# Interface edits to a minibinder against a bacterial Rieske domain-containing protein

The target is a bacterial Rieske domain-containing protein.

Target sequence: MDDFVKVATVAEIPVGRMKTVMVGGKRVAVANVDGEFFAIDDVCSHEECSLGSEGYLDGNVVICGCHGSNFDVTTGKVLSLPAPTDVTSYQTKVENGNIFVKL

Starting binder: GGDYSRAEFRAFVAELLKPVREENRRMVRVIRANLDLLDPEIRARARAFREAHSRLYELMYARDPADIDEMRELFREMRRYLDEIRALIAAKQ

Predicted starting complex, target first:
């Protein structure tokens, strides 16, 4: 069984942009980093702000719009305070112009 | 000047925290409204802003009153970088 869920088309997420999507009832932020797609939990570990819809992307760094915590979108690793912990990263694949995410 | 108590440090952080948060929100709003205009000069200043912000939080958590003057300067740097980003964006209009 393939656990990958289609979440968007590649055209929907230009280079340097992000989109918040729903996968199995969970919010996920999908980022286009130089033509590669990465997925992390959308909920900032500090205070439940949306990384994908309220943050921005600079290279592989996502910046939370509420309190300014940084995360590495390729790994989910927290890079700066005040966020206390990493967020989860998820596998992605692209097939026929569609982006898929696996929880 | 420059010789602060722990109580003065706590009062300073209590007054600084909201302005720091709001400056970050302003930065994010400016960047998100101008994603098509982000060139290397703007990106470099956004990184410098984030570095100052990150260092400022590190000092808040270290709770050393000797750092108050550095914390003031870091906040001024955040404001300067955002002003520069706004000016660079305005020049593209």
């Amino acid at each position: 069984m393939d656990d990958f869920v289609k979440v968007a088309t590649v055209a929907e997420i230009p280079v340097g942009r992000m989109k918040t999507v729903m996968v199995g009832g969970k919010r996920v932020a999908v980022a286009n980093v130089d033509g590669e797609f990465f997925a992390i939990d959308d909920v900032c570990s500090h205070e439940e702000c949306s990384l994908g819809s309220e943050g921005y992307l600079d290279g592989n760094v996502v910046i939370c719009g509420c309190h300014g915590s940084n995360f590495d979108v390729t790994t989910g690793k927290v890079l700066s305070l005040p966020a206390p912990t990493d967020v989860t990263s998820y596998q992605t694949k692209v097939e026929n112009g569609n982006i898929f995410v696996k929880l | 000047g420059g010789d602060y108590s722990r109580a003065e440090f706590r009062a300073f952080v209590a007054e600084l925290l909201k302005p720091v948060r709001e400056e970050n929100r302003r930065m994010v709003r400016v960047i998100r409204a101008n994603l098509d205009l982000l060139d290397p000069e703007i990106r470099a200043r956004a990184r410098a802003f984030r570095e100052a912000h990150s260092r400022l939080y590190e000092l808040m958590y270290a709770r050393d009153p000797a750092d108050i003057d550095e914390m003031r300067e870091l906040f001024r740097e955040m404001r300067r970088y955002l002003d520069e980003i706004r000016a660079l964006i305005a020049a593209k209009q």

Every structure and outcome here is a computed prediction, not a laboratory measurement.

## Round 1: R47->K, R50->M, Y57->I

Binder R47 and R50 form salt bridges with target D58, and R50 also meets target I63 and N70. Binder Y57 rests on target L81 and P82. The variant ranks far below the starting baseline. It has no reliable docked position, so contacts cannot show which edit is responsible.

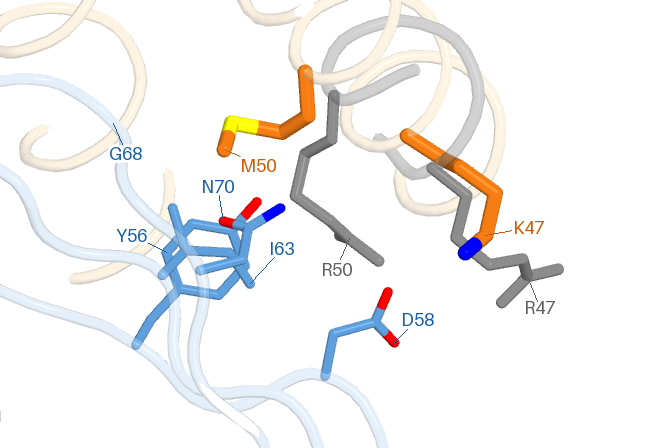
R50->M and R47->K near target D58, I63 and N70, with old side chains gray, new ones orange and target residues blue. Dashes in these pictures mark polar contacts in a single prediction; some don't hold up in repeat predictions, and the text doesn't count them.

## Round 2: V13->I, V28->F, H53->F

Binder V13 has no stable contact, V28 lies against target Y56 and G65, and H53 hydrogen-bonds to the target's H67 backbone. The predicted loss is large, again without a dependable pose. Phenylalanine may crowd position 28, and its ring cannot supply the hydrogen bond at 53.

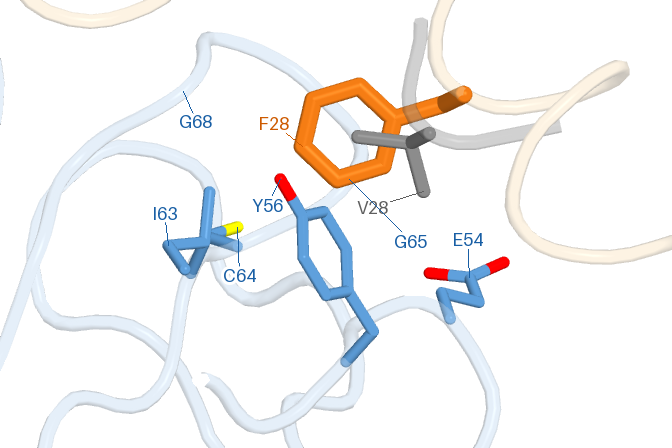
V28->F beside target Y56 and G65.

## Round 3: L35->Y, R50->N

Binder L35 leans on target R17, while R50 spans target D58, I63 and N70. The modelled interface improves, and both edits enter the baseline.

Y35 stays against target R17, and N50 retains only the hydrogen bond to target N70. Binder N24 gains a bond to the target's C64 backbone. The shorter residue at 50 may let the helices settle differently, though either edit could explain the gain.

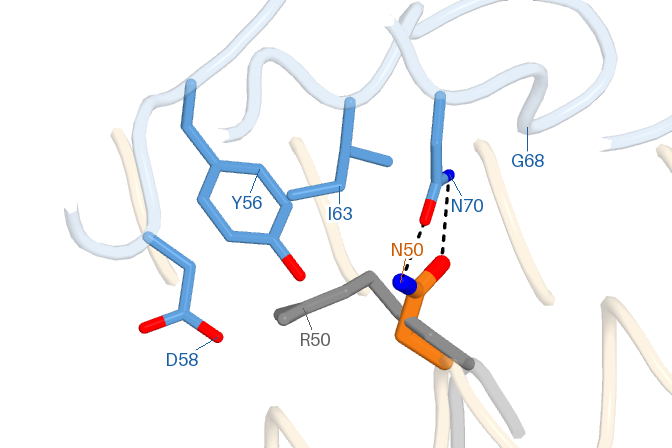
R50->N among target D58, I63 and N70.

## Round 4: R21->E, N24->T, M27->H

Binder R21 touches target H67, N24 bonds to the target's C64 backbone, and M27 grazes target Y56. This combination ranks higher and becomes the baseline.

E21 and T24 both contact target H67. H27 lies against target Y56 and hydrogen-bonds to it, and binder Y35 now reaches that tyrosine too. Surrounding it more fully plausibly outweighs the lost backbone bond, but no edit is isolated.

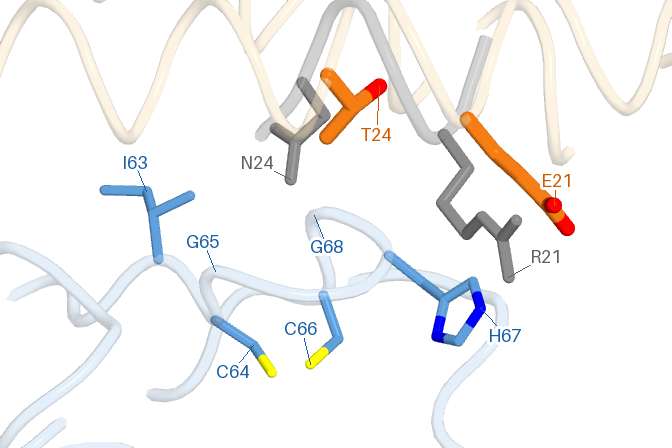
N24->T and R21->E along target C64 to G68.

## Round 5: D36->Q, R43->I, E58->R

Binder D36 forms a salt bridge with target R17, R43 skims target L57 and D58, and E58 skims target L81. The ranking is essentially unchanged, so the baseline stays. Q36 gives up the bridge, while I43 and R58 remain marginal, suggesting that this charge pair is dispensable.

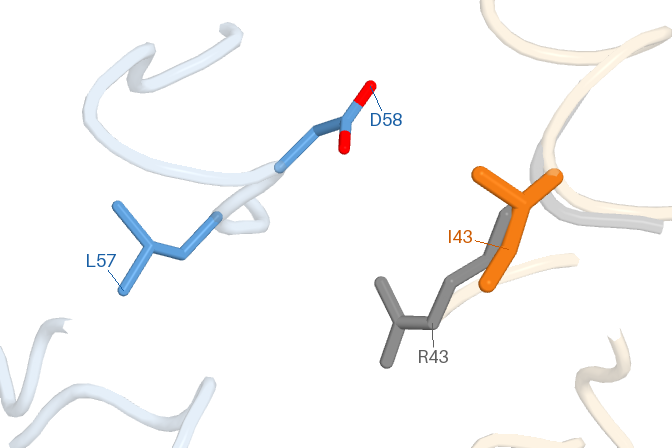
R43->I near target L57 and D58.

## Round 6: V28->T, A46->T

Binder V28 sits on target G55, Y56 and G65, and A46 only brushes target Y56. The pair ranks lower. T46 makes firmer contact with the tyrosine, but T28 loses target G55. Threonine is about valine's size, so the cost may lie in partly burying a hydroxyl at either position.

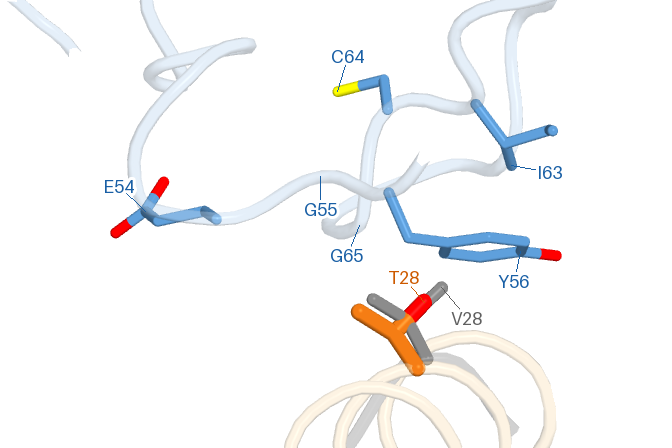
V28->T against target G55, Y56 and G65.

## Round 7: S5->T, L17->E, H53->N

Binder S5 and L17 make no lasting contact, whereas H53 bonds to the target's H67 backbone and touches its G68. The result is a predicted gain, and all three edits carry forward.

N53 keeps the bond and sheds the contact with target G68. A compact amide may fit this backbone better than a ring, although T5 and E17, still off the interface, could contribute indirectly.

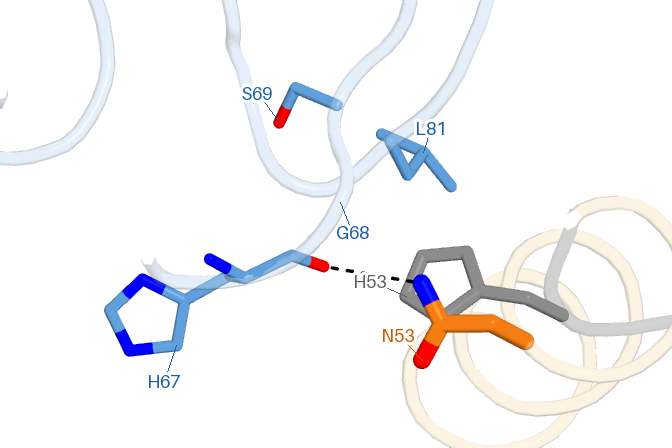
H53->N beside target H67 and G68.

## Round 8: E21->R, N50->R, Y57->H

In this baseline, binder E21 contacts target H67, N50 meets target I63 and N70, and Y57 covers target L81 and P82. The modelled interface deteriorates.

R21 and H57 keep the same partners. R50 exchanges target N70 for Y56 and D58, while binder R47 loses its salt bridge and R43 gains one. These mixed changes identify no single cause.

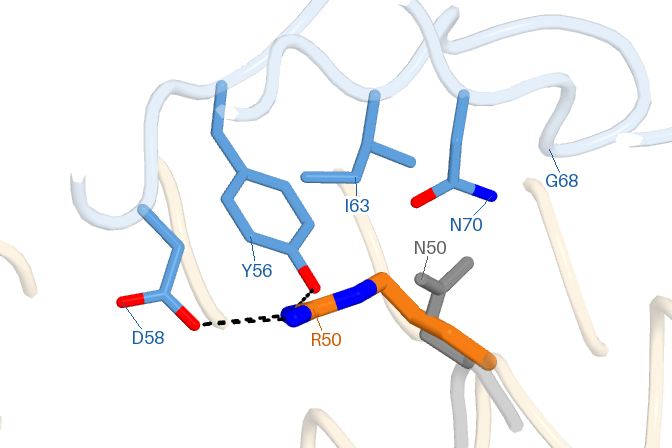
N50->R among target Y56, D58 and N70.

## Round 9: I31->Y, N50->K, Y57->H

Binder I31 presses on target Y56, N50 hydrogen-bonds to target N70, and Y57 lies over target L81 and P82. The edits bring a predicted loss.

Each new residue keeps its neighbours, but K50 lacks the hydrogen bond and binder Y35 leaves target Y56, perhaps displaced by Y31. The smaller, more polar H57, shared with round 8, is also suspect.

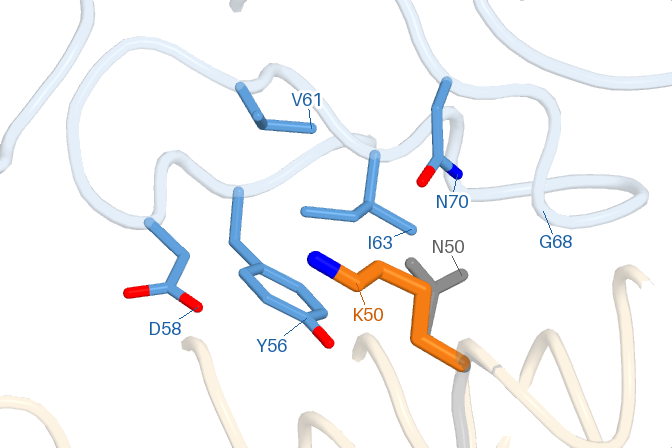
N50->K near target I63 and N70.

## Round 10: R25->F, R32->N, R47->T

Binder R25 touches target C66, R32 bonds to the backbone of target S53 and G55, and R47 pairs with target D58. The design ranks far lower.

F25 merely grazes target G65, N32 holds only target G55, and T47 replaces the salt bridge with a hydrogen bond. Arginine's reach or charge probably matters at one or more of these sites.

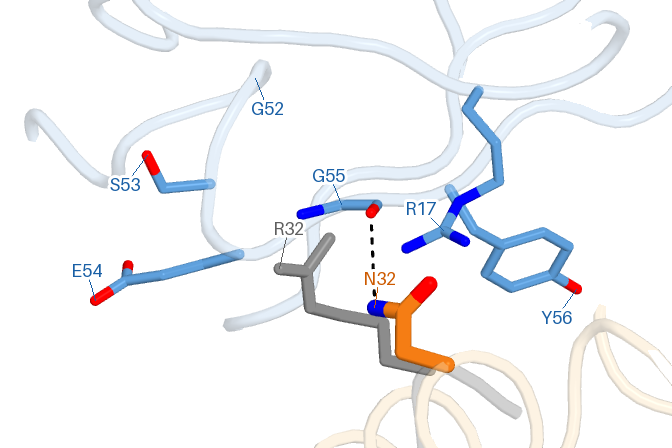
R32->N beside target S53, E54 and G55.

## Round 11: H27->Q, Y35->I, L88->R

Binder H27 and Y35 both contact target Y56, Y35 also meets target R17, and L88 has no regular partner. The variant ranks about level and is not adopted.

Q27 preserves the hydrogen bond and I35 still touches target R17, but neither packs against target Y56. A renewed salt bridge from binder D36 to target R17 may compensate.

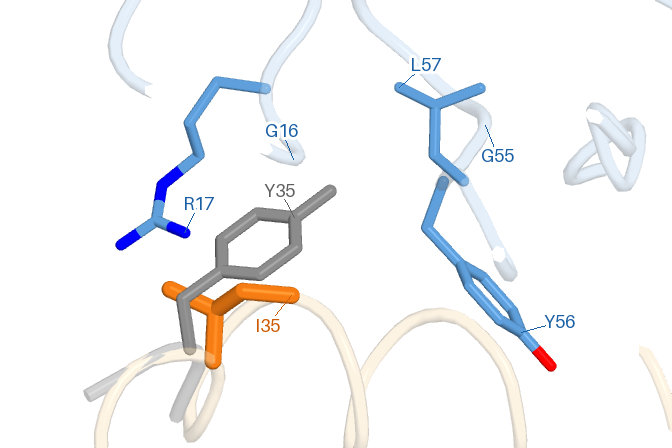
Y35->I near target R17 and Y56.

## Round 12: V28->E, N53->K, Y57->F

Binder V28 nestles against target G55, Y56 and G65, N53 bonds to target H67, and Y57 rests on target L81 and P82. A large predicted loss follows, with no trustworthy placement. Burying a charge at 28 is a plausible cause, though the other edits may share the blame.

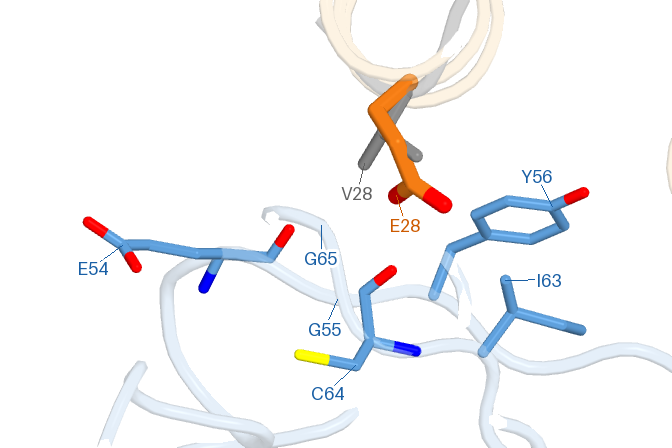
V28->E against target G55, Y56 and G65.

## Round 13: H27->Y, R32->M, Y57->F

Binder H27 bonds to target Y56, R32 to the target's S53 and G55 backbone, and Y57 covers target L81 and P82. The modelled interface deteriorates sharply.

Y27 and M32 make none of those hydrogen bonds, whereas F57 keeps its partners and adds target H67. The missing polar anchors seem the likeliest explanation.

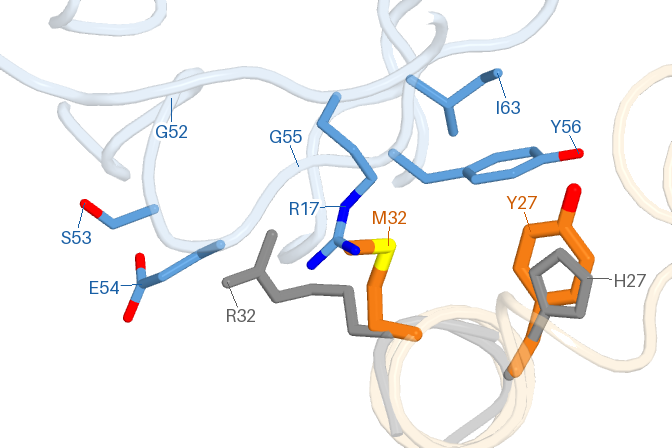
R32->M and H27->Y around target S53, G55 and Y56.

## Round 14: Y35->L, N53->H, S54->D

Binder Y35 spans target R17 and Y56, N53 bonds to target H67, and S54 lightly touches target N70 and S80. This set falls far below the baseline.

L35 loses target Y56, H53 regains target G68, and D54 hydrogen-bonds to target N70. Undoing two adopted edits may hurt, as may the cost of stripping water from the aspartate.

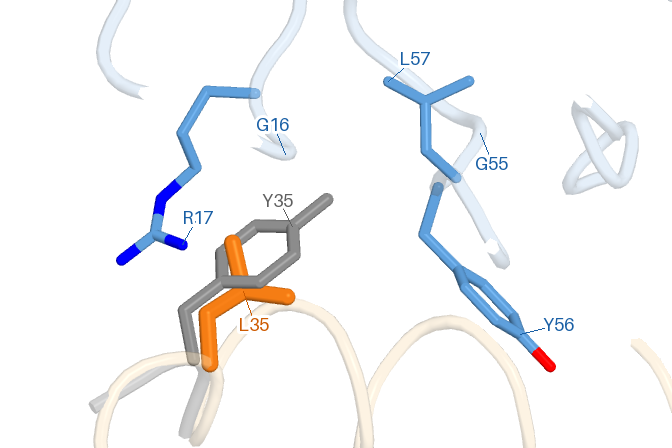
Y35->L near target R17 and Y56.

## Round 15: D3->N, N50->R, D67->S

Binder N50 engages target I63 and N70, while D3 and D67 lack steady partners. There is little predicted change, and the baseline stands.

R50 again bonds to target Y56 and D58 as binder R47 loses its bridge. This looks like an even trade, pointing to E21->R or Y57->H for the loss in round 8.

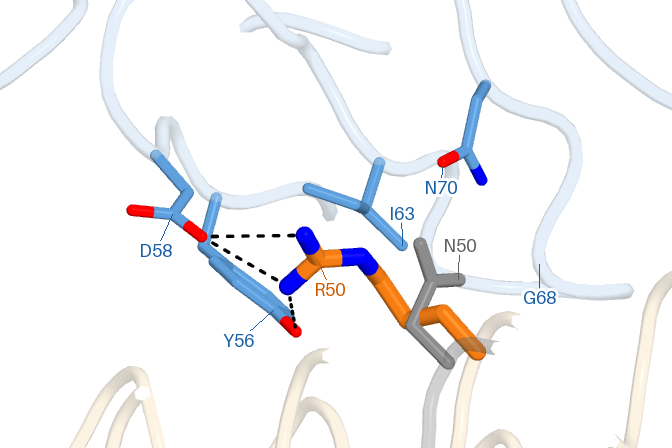
N50->R beside target Y56, D58 and I63.

## Round 16: Y35->P, A46->V, Y57->Q

Binder Y35 lies on target R17 and Y56, A46 skims that same tyrosine, and Y57 meets target L81 and P82. The variant ranks much lower and finds no convincing pose. Proline may disrupt the first helix, and glutamine removes an aromatic face from the second.

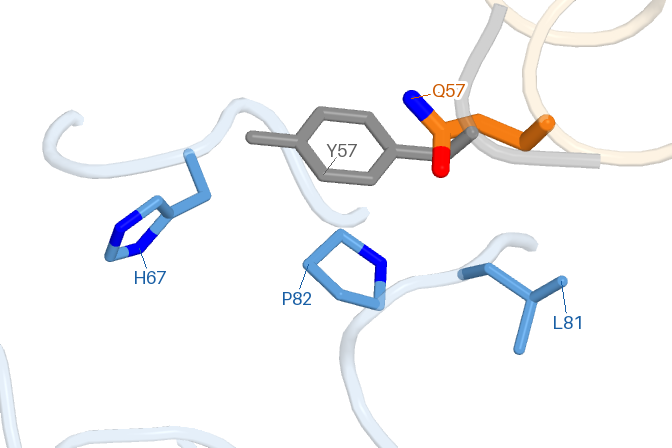
Y57->Q, laid onto the baseline's pose, near target H67, L81 and P82.

## Round 17: E21->R, T24->Y, Y61->N

Binder E21 and T24 touch target H67, and Y61 lies against target L81 and P82. The predicted loss is large.

Y24 contacts target C64 through G68, but N61 loses target P82, and binder V28 and Y35 each lose a partner. The bulky ring at 24 may lever the first helix out of place.

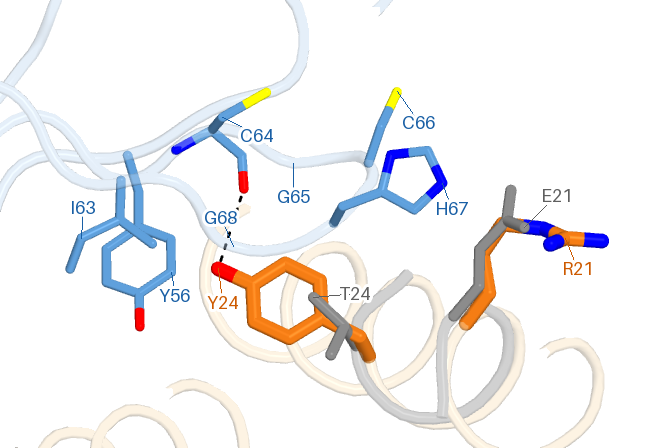
T24->Y and E21->R along target C64 to G68.

## Round 18: Y57->T, E58->D

Binder Y57 covers target L81 and P82, while E58 scarcely reaches that leucine. The pair ranks far lower. Both new residues keep the same partners, so contacts alone do not explain this. Threonine probably covers much less of the nonpolar patch, though D58 could also destabilize the binder's helix.

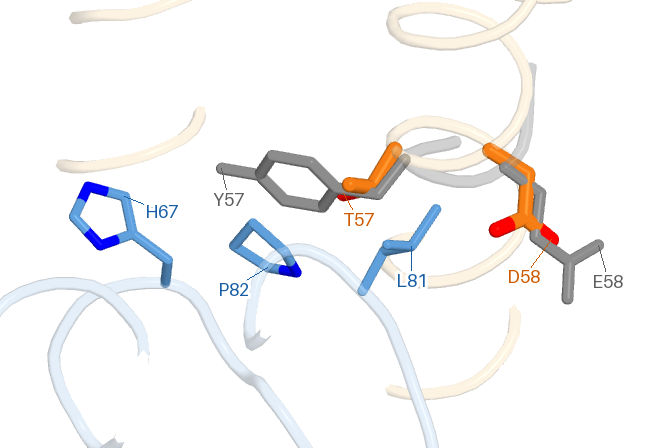
Y57->T and E58->D beside target L81 and P82.

## The final design and what the predictions favor

The best design is the baseline from round 7, which ranks far above the start. It carries S5->T, L17->E, R21->E, N24->T, M27->H, L35->Y, R50->N and H53->N.

Final binder: GGDYTRAEFRAFVAELEKPVEEETRRHVRVIRANYDLLDPEIRARARAFNEANSRLYELMYARDPADIDEMRELFREMRRYLDEIRALIAAKQ

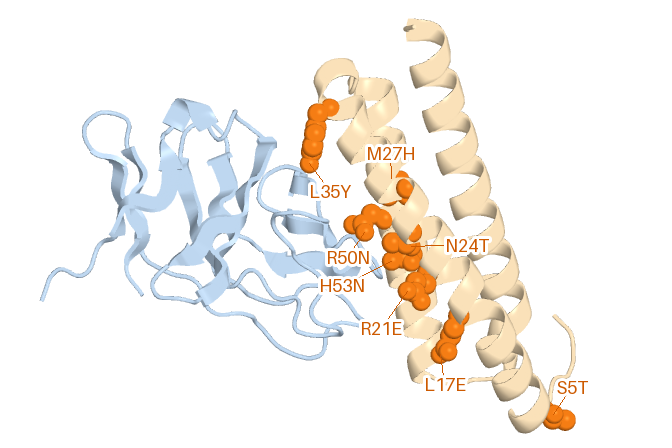
The final complex, with the target pale blue, the binder pale orange and side chains changed from the start as orange spheres.

Because edits come in groups, preferences at single positions are inferences. On the binder's first helix, the predictions favor surrounding target Y56 with a hydrogen-bonding residue at 27, a small nonpolar V28, I31 and Y35. Isoleucine at 35 appears tolerable alongside Q27. Binder R32 supplies the reach and donors for the target's S53 and G55 backbone, while E21 and a compact T24 meet target H67.

On the second helix, they favor R47 opposite target D58, a small amide at 53 for the target's H67 backbone, and tyrosines at 57 and 61 over target L81 and P82. Position 50 accepts asparagine or arginine, each with its own polar partners.

The edits to avoid are those that add bulk at 24, put bulk, polarity or charge at 28, remove R32, or place proline in the first helix. Every variant that replaces binder Y57 also ranks lower, even when its contacts persist.